Target, an Hpt domain-containing protein from Desulfobacterales: MPMNLSNMAEKLGLDVKECEEILNLFIDTTVSDLDTLGRGIQDEDASLVVQSSHSIKGASANLGFQEISSAARGIEMKARQGILAGAREAADVIRHQLESLKEVRNP
Starting binder, a nanobody: DVQLVESGGGLVQPGGSLRLSCAASESISNFLFMAWYRQGPGEQRELVAVIFMDGTSAYADSVKGRFTISRDNAKNMVYLLMSNLRPEDTAVYYCNRSTGYPWGQGTQVTVSS

Folding the sequences together gives this model.
Amino acid sequence: MPMNLSNMAEKLGLDVKECEEILNLFIDTTVSDLDTLGRGIQDEDASLVVQSSHSIKGASANLGFQEISSAARGIEMKARQGILAGAREAADVIRHQLESLKEVRNP
Amino acid sequence: DVQLVESGGGLVQPGGSLRLSCAASESISNFLFMAWYRQGPGEQRELVAVIFMDGTSAYADSVKGRFTISRDNAKNMVYLLMSNLRPEDTAVYYCNRSTGYPWGQGTQVTVSS
């Protein structure tokens, strides 16, 4: 769903500049977490995948990004069972959603 | 209104560490987030770290991997653990819940050899 900064700020109870700053912080952190998650997949390190996906899930849920949060939760749940199959595809979904959020910054 | 008192700043050498504290005058447990901002000489305040109600945190690229934000709701405290400090981290550091709330005096961090 395309969203502008004003709509996001209203939902969170923030002014628009504040919302932009938090969105930038979220994007930066999530890109870093996705890189860590990718390394975890490559190294077959389920613990690293759990940690990185848990962080994405929490931050995205707090900001109301339900599609990102749901994808991250799915990765986390499987990784806690030692299952990394499908994690790269789900991480790609999260990356795609992040590109949409970057467009929110650039009206 | 919440009143916020920052402390823990000082002069450190590059590579050093500091732990900043933010004491709030009332409960912070119901705030969506608490945050640390910093303002270098002649610069606008920038957001460097945020911690949400559930303890989830997010960081600006410039500090990620070096700074850790944490909170203690029972003590109404927010902390910023800064490690591997660089001269670029020199600034007055402020905590706040929202830019619309009154700012404290901040705490000066100076990173110099």

Residues are numbered straight along each chain as shown, not by an antibody scheme. Hpt domains pass phosphoryl groups along bacterial signalling relays. No binding experiment stands behind anything below: the structures and the verdicts on affinity are all computed, and whether any of these designs really binds is unknown.

The nanobody sits across helices of the target. Much of the surface it covers is greasy: Leu12, Leu14, Ile22, Leu25, Ala59 and Leu63. Around that lie acidic residues (Asp15, Glu18, Glu21, Asp28) and the polar Thr29 and Asn62. In the starting binder, Leu32 and Phe33 of CDR1 cover Leu12, Leu14 and Ile22, while framework Leu47 rests on Glu21, Ile22 and Leu25. From CDR2, Phe52 presses on Asn62 and Leu63, Asp54 hydrogen-bonds to Asn62, Thr56 touches Gly58 and Ala59, and Ala58 meets Leu25 and Thr29. CDR3 reaches the acidic edge through Ser98 and Thr99. Each candidate below changes one or two binder residues in the template, meaning the best design so far.

The first candidate was Ala58Tyr. Ala58, in CDR2, is a small residue resting against the target's Leu25 and Thr29. I'd call Ala58Tyr a clear loser for predicted binding, far behind the template, which stayed as it was. The model could not place the tyrosine with any confidence, so its contacts can't be read. Sheer size is a plausible culprit, since tyrosine is far bulkier than alanine.

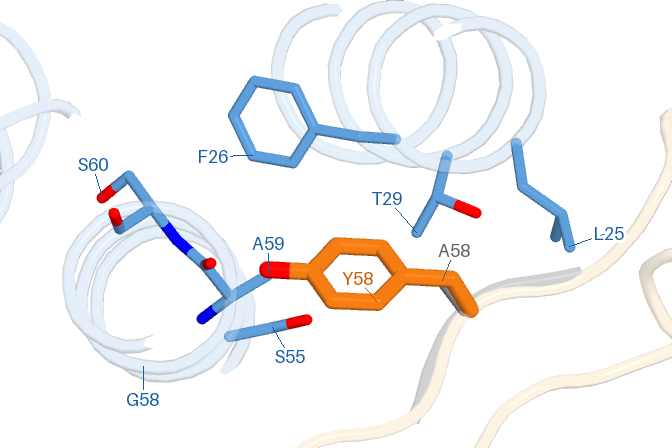
Ala58Tyr in close-up, with the old side chain in gray, the new one in orange and the target's residues, including Leu25 and Thr29, in blue. These views use one predicted model apiece and draw its polar contacts as dashes; a bond that most other predictions lack is treated as absent in the text.

Next came Thr99Arg, in CDR3. Thr99 hydrogen-bonded to the target's Asp15, and its backbone bonded to Glu18, which it also packed against. Per the model, binding after this replacement moved upward, and Arg99 joined the template. The link to Asp15 went, the Glu18 contacts stayed, and a salt bridge to Glu21 appeared. A positive charge probably suits this acidic edge.

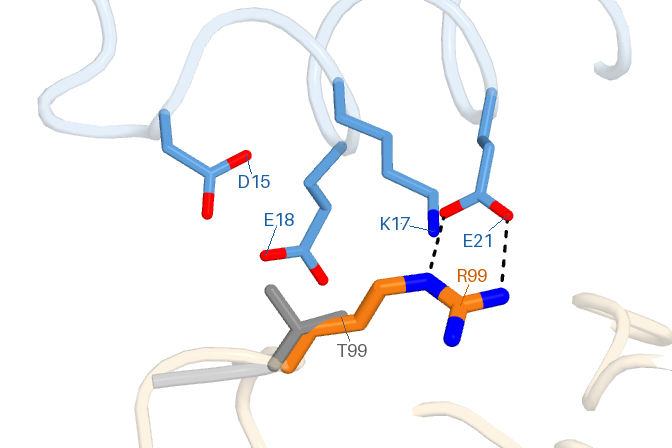
Thr99Arg beside the target's Asp15, Glu18 and Glu21.

The third candidate was Ala58Ile/Gly100Ser. Ala58 still touched Leu25 and Thr29; Gly100, in CDR3, only grazed Glu18. Relative to the template, the predicted affinity of this binder was raised, so both replacements were carried forward. Ile58 kept the old contacts and added Phe26, while Ser100 made no lasting contact. The greater greasy surface of isoleucine is the likelier source of the gain, though the two changes were never separated.

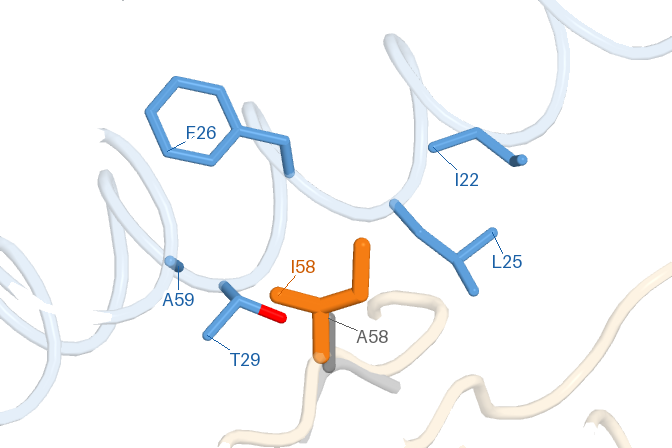
Ala58Ile against the target's Leu25, Phe26 and Thr29.

Asp54Ala/Tyr59Phe followed, both in CDR2. Asp54 hydrogen-bonded to the target's Asn62, and Tyr59 bonded to Thr29 through its backbone. Between the template and this variant, the better predicted binder was neither, and the template stayed. Ala54 lost its contact with Asn62, while Phe59 kept the bond to Thr29, as a backbone bond can when only the side chain changes. The Asp54 bond may therefore be worth little, unless Phe59 made up for its loss.

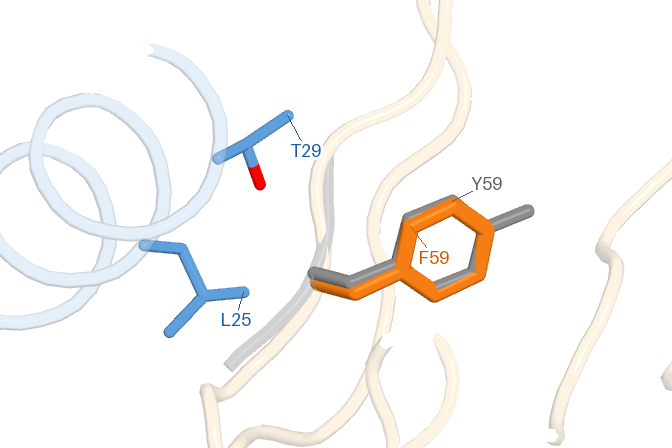
Tyr59Phe near the target's Leu25 and Thr29.

Phe52Tyr/Asp54Gly came next. Phe52 lay on the target's Asn62 and Leu63, and Asp54 held its hydrogen bond to Asn62. I'd call this pair a heavy loser for predicted binding, and the template was kept. Neither new residue could be placed reliably, so the contacts offer no explanation, and the pair alone can't say which replacement did the damage.

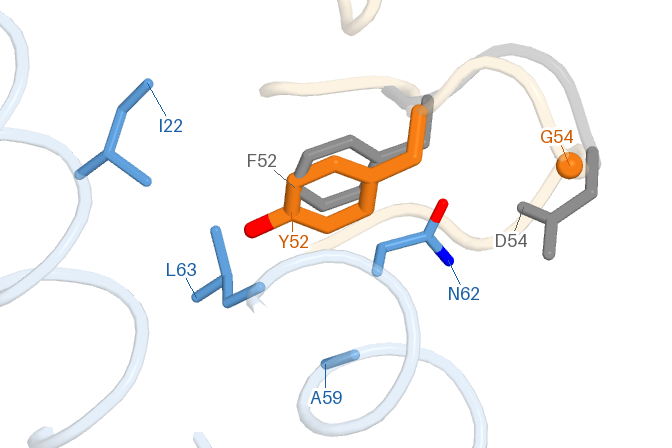
Phe52Tyr/Asp54Gly near the target's Asn62 and Leu63.

Then came Leu32Ile/Val50Phe. Leu32, in CDR1, packed on the target's Leu12; Val50, in CDR2, only brushed Ile22 and Leu25. Per the model, binding moved downward, and the template stayed. Ile32 still covered Leu12, and Phe50 now packed firmly on Ile22 and Leu25. Yet Asp61 lost a backbone hydrogen bond to Asp28, and Lys64 lost its contact with Ser32. Perhaps the larger Phe50 disturbed its surroundings, but the two changes can't be told apart.

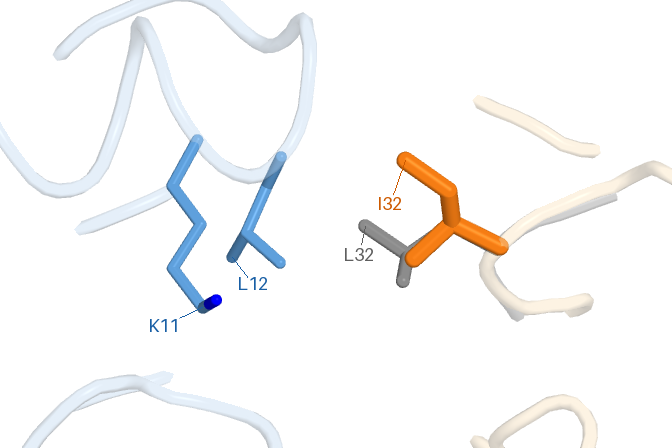
Leu32Ile at the target's Lys11 and Leu12.

Phe52Tyr was then tried alone, with Asp54 left in place. The phenylalanine's contacts were again Asn62 and Leu63. Relative to the template, the predicted affinity was lowered, and by a wide margin, so Phe52 stayed. Tyr52 touched the same two target residues, but contacts elsewhere slipped: Tyr37 lost a hydrogen bond to Glu18, Ile58 lost Phe26 and Ala60 lost Leu25. The one added hydroxyl may be unwelcome in a greasy spot.

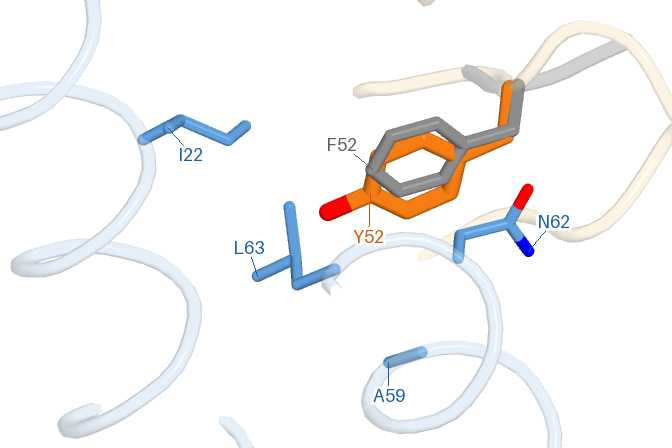
Phe52Tyr, a single replacement, over the target's Asn62 and Leu63.

Leu32Tyr/Phe52Tyr put a tyrosine at both positions. Leu32 covered Leu12, and Phe52 covered Asn62 and Leu63. Of the two, the better predicted binder was the template, by a long way. Tyr32 looked busy, packing on Leu12 and Asn62 and hydrogen-bonding to the backbone of Asn62 and Leu63. Those extra contacts did not rescue the design. Since Phe52Tyr alone was just as heavily marked down, this says little about Tyr32.

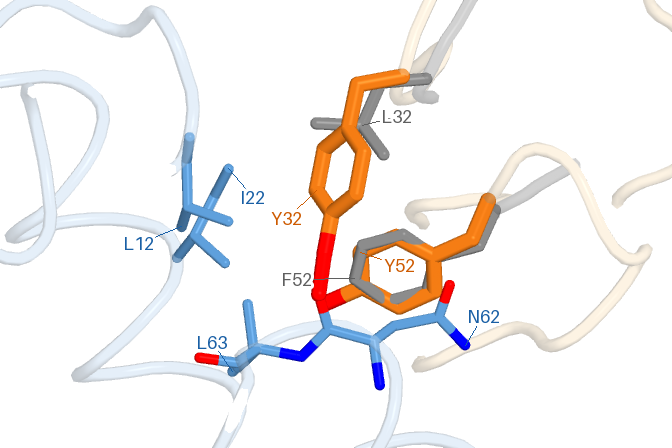
Leu32Tyr/Phe52Tyr with the target's Leu12, Asn62 and Leu63.

The next candidate was Phe52Tyr/Arg99Gln. Phe52 sat on Asn62 and Leu63 as before; Arg99 held Glu18 and its salt bridge to Glu21. I'd call it another marked loser for predicted binding, and the template stood. Tyr52 kept its two neighbours, while Gln99, which has no charge, only skimmed Glu18. The tyrosine could account for the whole drop, so the glutamine can't be judged.

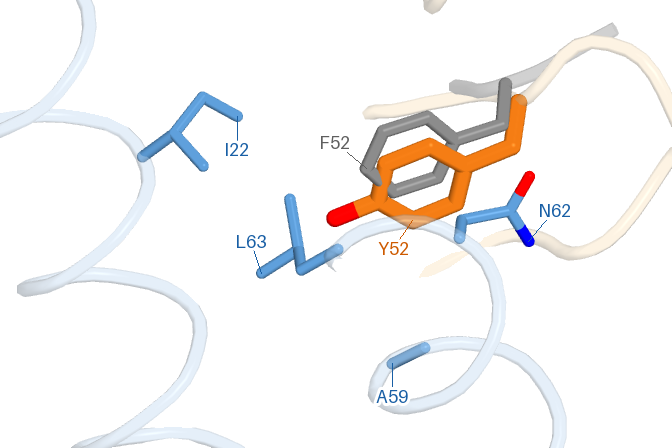
Phe52Tyr, from the Phe52Tyr/Arg99Gln candidate, by the target's Asn62 and Leu63.

Phe52Thr/Ile58Met changed two greasy residues of CDR2: Phe52, on Asn62 and Leu63, and Ile58, on Leu25, Phe26 and Thr29. Per the model, binding moved sharply downward, and neither change was kept. Thr52 held on to Asn62 but lost Leu63, as a smaller side chain might. Met58 kept all its contacts and added Ala59, so the loss at position 52 looks the likelier cause.

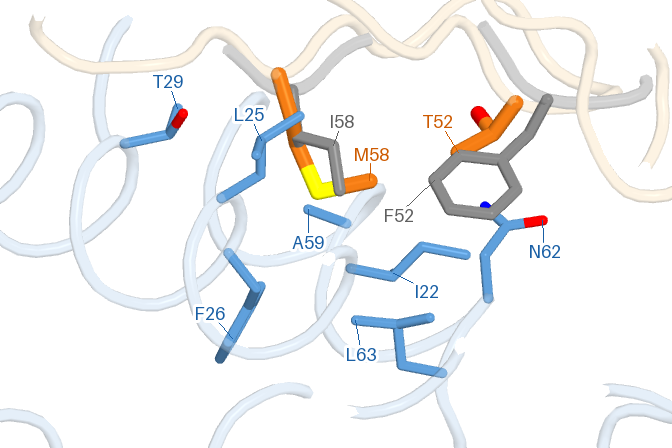
Phe52Thr/Ile58Met across the target's Leu25, Phe26, Thr29, Asn62 and Leu63.

Phe52Thr then appeared by itself, again replacing the ring over Asn62 and Leu63. Relative to the template, the predicted affinity was much lowered, and Phe52 remained. The threonine had no dependable placement, so its contacts are unknown. It is smaller and more polar than phenylalanine, and either difference could hurt here.

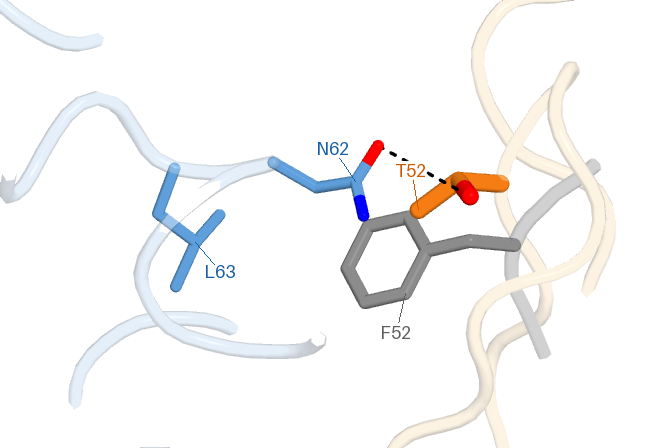
Phe52Thr at the target's Asn62 and Leu63.

Met53Gly/Arg99Ser was next. Met53, in CDR2, had no steady contact with the target, while Arg99 had Glu18 and the salt bridge to Glu21. The better predicted binder was neither this variant nor the template, which was retained. Gly53 touched nothing, and Ser99 kept only its backbone bond to Glu18. Losing the salt bridge cost nothing visible, so its value is less certain than it first seemed, although Gly53 could have offset a loss.

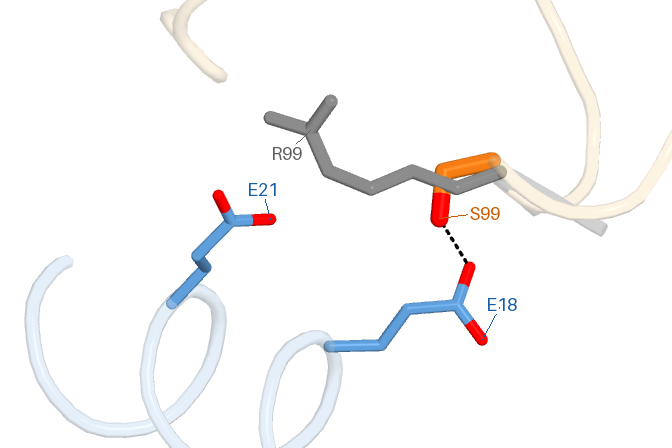
Arg99Ser near the target's Glu18 and Glu21.

Ser57Asp/Arg99Lys tested another positive residue at position 99. Ser57, in CDR2, just grazed Thr29; Arg99 had its Glu18 and Glu21 contacts. I'd call the pair neutral for predicted binding, and the template stayed. Asp57 made no steady contact. Lys99 kept the backbone bond to Glu18 and packed on Gly13, but did not form the salt bridge to Glu21. Position 99 again appears tolerant.

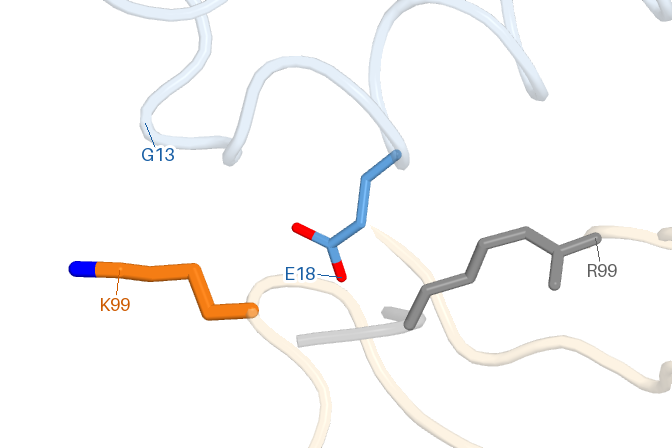
Arg99Lys by the target's Gly13 and Glu18.

Leu32Val/Phe33His altered CDR1, where Leu32 packed on Leu12 and Phe33 on Leu14 and Ile22. Per the model, binding moved neither up nor down, so the template was unchanged. Val32 only skimmed Lys11 and Leu12, and His33 kept Leu14 but lost Ile22. Thinner contacts might have been expected to cost something; the contacts don't explain why they did not.

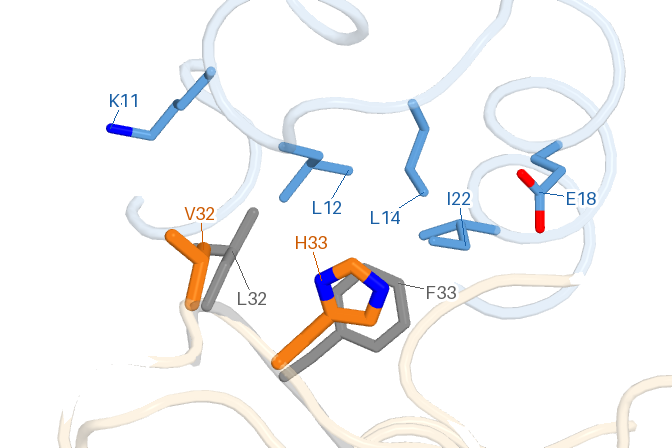
Leu32Val/Phe33His at the target's Leu12, Leu14 and Ile22.

Leu32Phe/Thr56Ala came next. Leu32 covered Leu12, and Thr56, in CDR2, lay on Gly58 and Ala59. Relative to the template, the predicted affinity was raised, and both replacements were carried forward. Phe32 kept Leu12 and reached Asn62 as well, while Ala56 held Gly58 but gave up Ala59. The broader aromatic ring is a reasonable explanation, though the smaller Ala56 may have contributed.

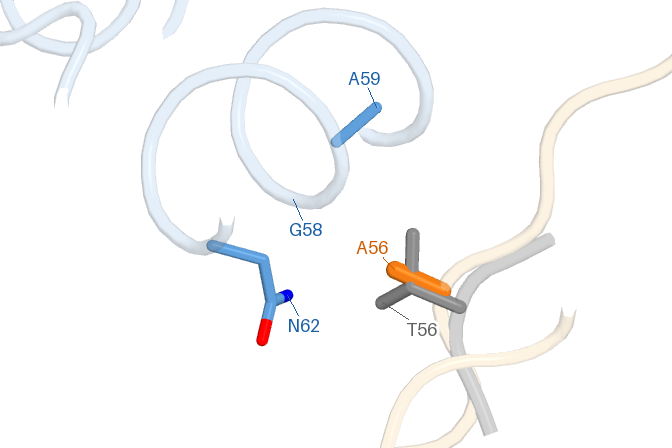
Thr56Ala over the target's Gly58 and Ala59.

On that new template, Phe32Tyr/Ala56Leu changed the same two positions. Phe32 packed on Leu12 and Asn62, and Ala56 on Gly58. Of the two, the better predicted binder was the template, by a large margin. Tyr32 stayed on Leu12 and hydrogen-bonded to the backbone of Asn62; Leu56 still met Gly58. The contacts don't account for so big a fall. The hydroxyl at 32 or the extra bulk at 56 might be to blame.

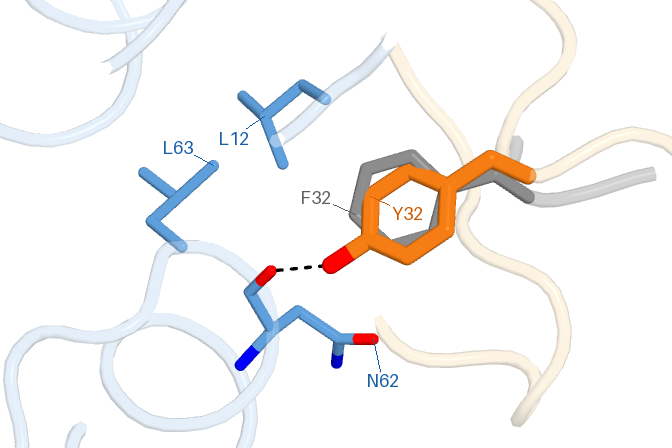
Phe32Tyr at the target's Leu12 and Asn62.

Ala56Tyr/Tyr59Glu followed. Ala56 touched Gly58, and Tyr59 bonded to Thr29 through its backbone. I'd call the pair a loser for predicted binding, and the template held. Tyr56 gained His54 beside Gly58, but Glu59 lost the bond and only brushed Leu25 and Thr29. A negative charge near the target's Asp28 may be unhelpful, though Tyr56 could share the blame.

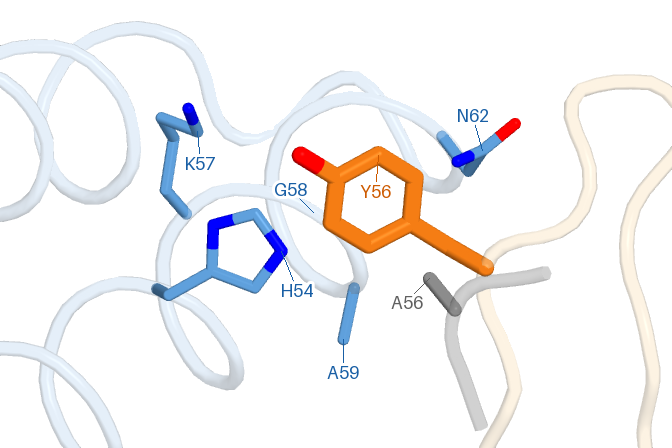
Ala56Tyr with the target's His54 and Gly58.

The last candidate was Asp54Arg, a single replacement for the aspartate bonded to Asn62. Per the model, binding moved downward, and Asp54 stayed. Arg54 merely grazed Asn62. Because Asp54Ala had lost the same bond without a predicted penalty, albeit alongside Tyr59Phe, arginine's size or charge is a likelier problem than the missing bond.

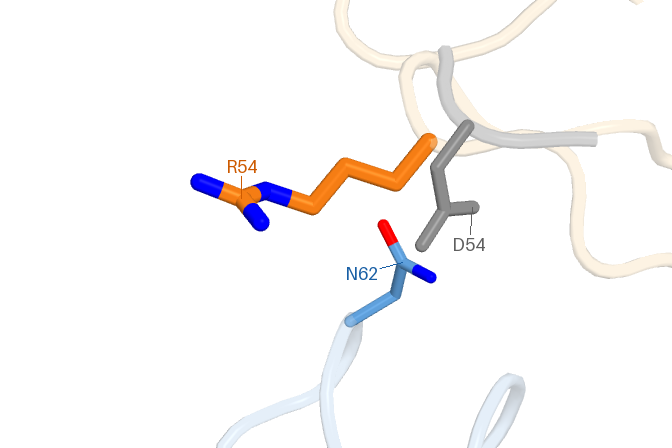
Asp54Arg beside the target's Asn62.

The overall best is therefore the design with Phe32, Ala56, Ile58, Arg99 and Ser100, predicted to bind far better than the starting binder: DVQLVESGGGLVQPGGSLRLSCAASESISNFFFMAWYRQGPGEQRELVAVIFMDGASIYADSVKGRFTISRDNAKNMVYLLMSNLRPEDTAVYYCNRSRSYPWGQGTQVTVSS

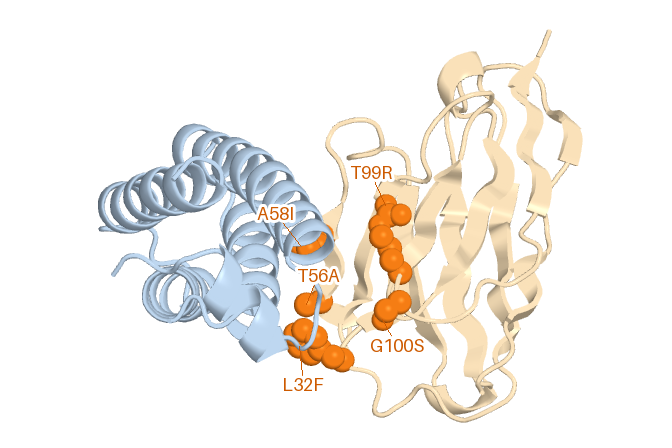
The whole complex, with the target in pale blue, the binder in pale orange and the side chains that differ from the start as orange spheres.

What does this target want from a binder? The predictions favor a greasy core with modest polar contacts around it. Position 52 gives the firmest lesson: keep phenylalanine over Asn62 and Leu63, because tyrosine and threonine each fell far behind on their own. Position 58 favors a mid-sized greasy residue such as isoleucine against Leu25, Phe26 and Thr29, and tyrosine there is best avoided. At position 32, phenylalanine over Leu12 and Asn62 came with a gain, but always alongside another change. Position 56 seems to suit a small residue near Gly58; leucine and tyrosine appeared only in losing pairs.

At the polar rim, aspartate at 54 is a sound choice and arginine a poor one, while alanine may be tolerated. Arginine at 99 suits the acidic Glu18 and Glu21, yet serine and lysine held level in pairs, so the charge looks helpful rather than essential. At 59, the backbone bond to Thr29 survived a change to phenylalanine but not one to glutamate. Leu47, Asp61 and Lys64 also touch the target, but they were never varied, so their worth remains untested even in the model.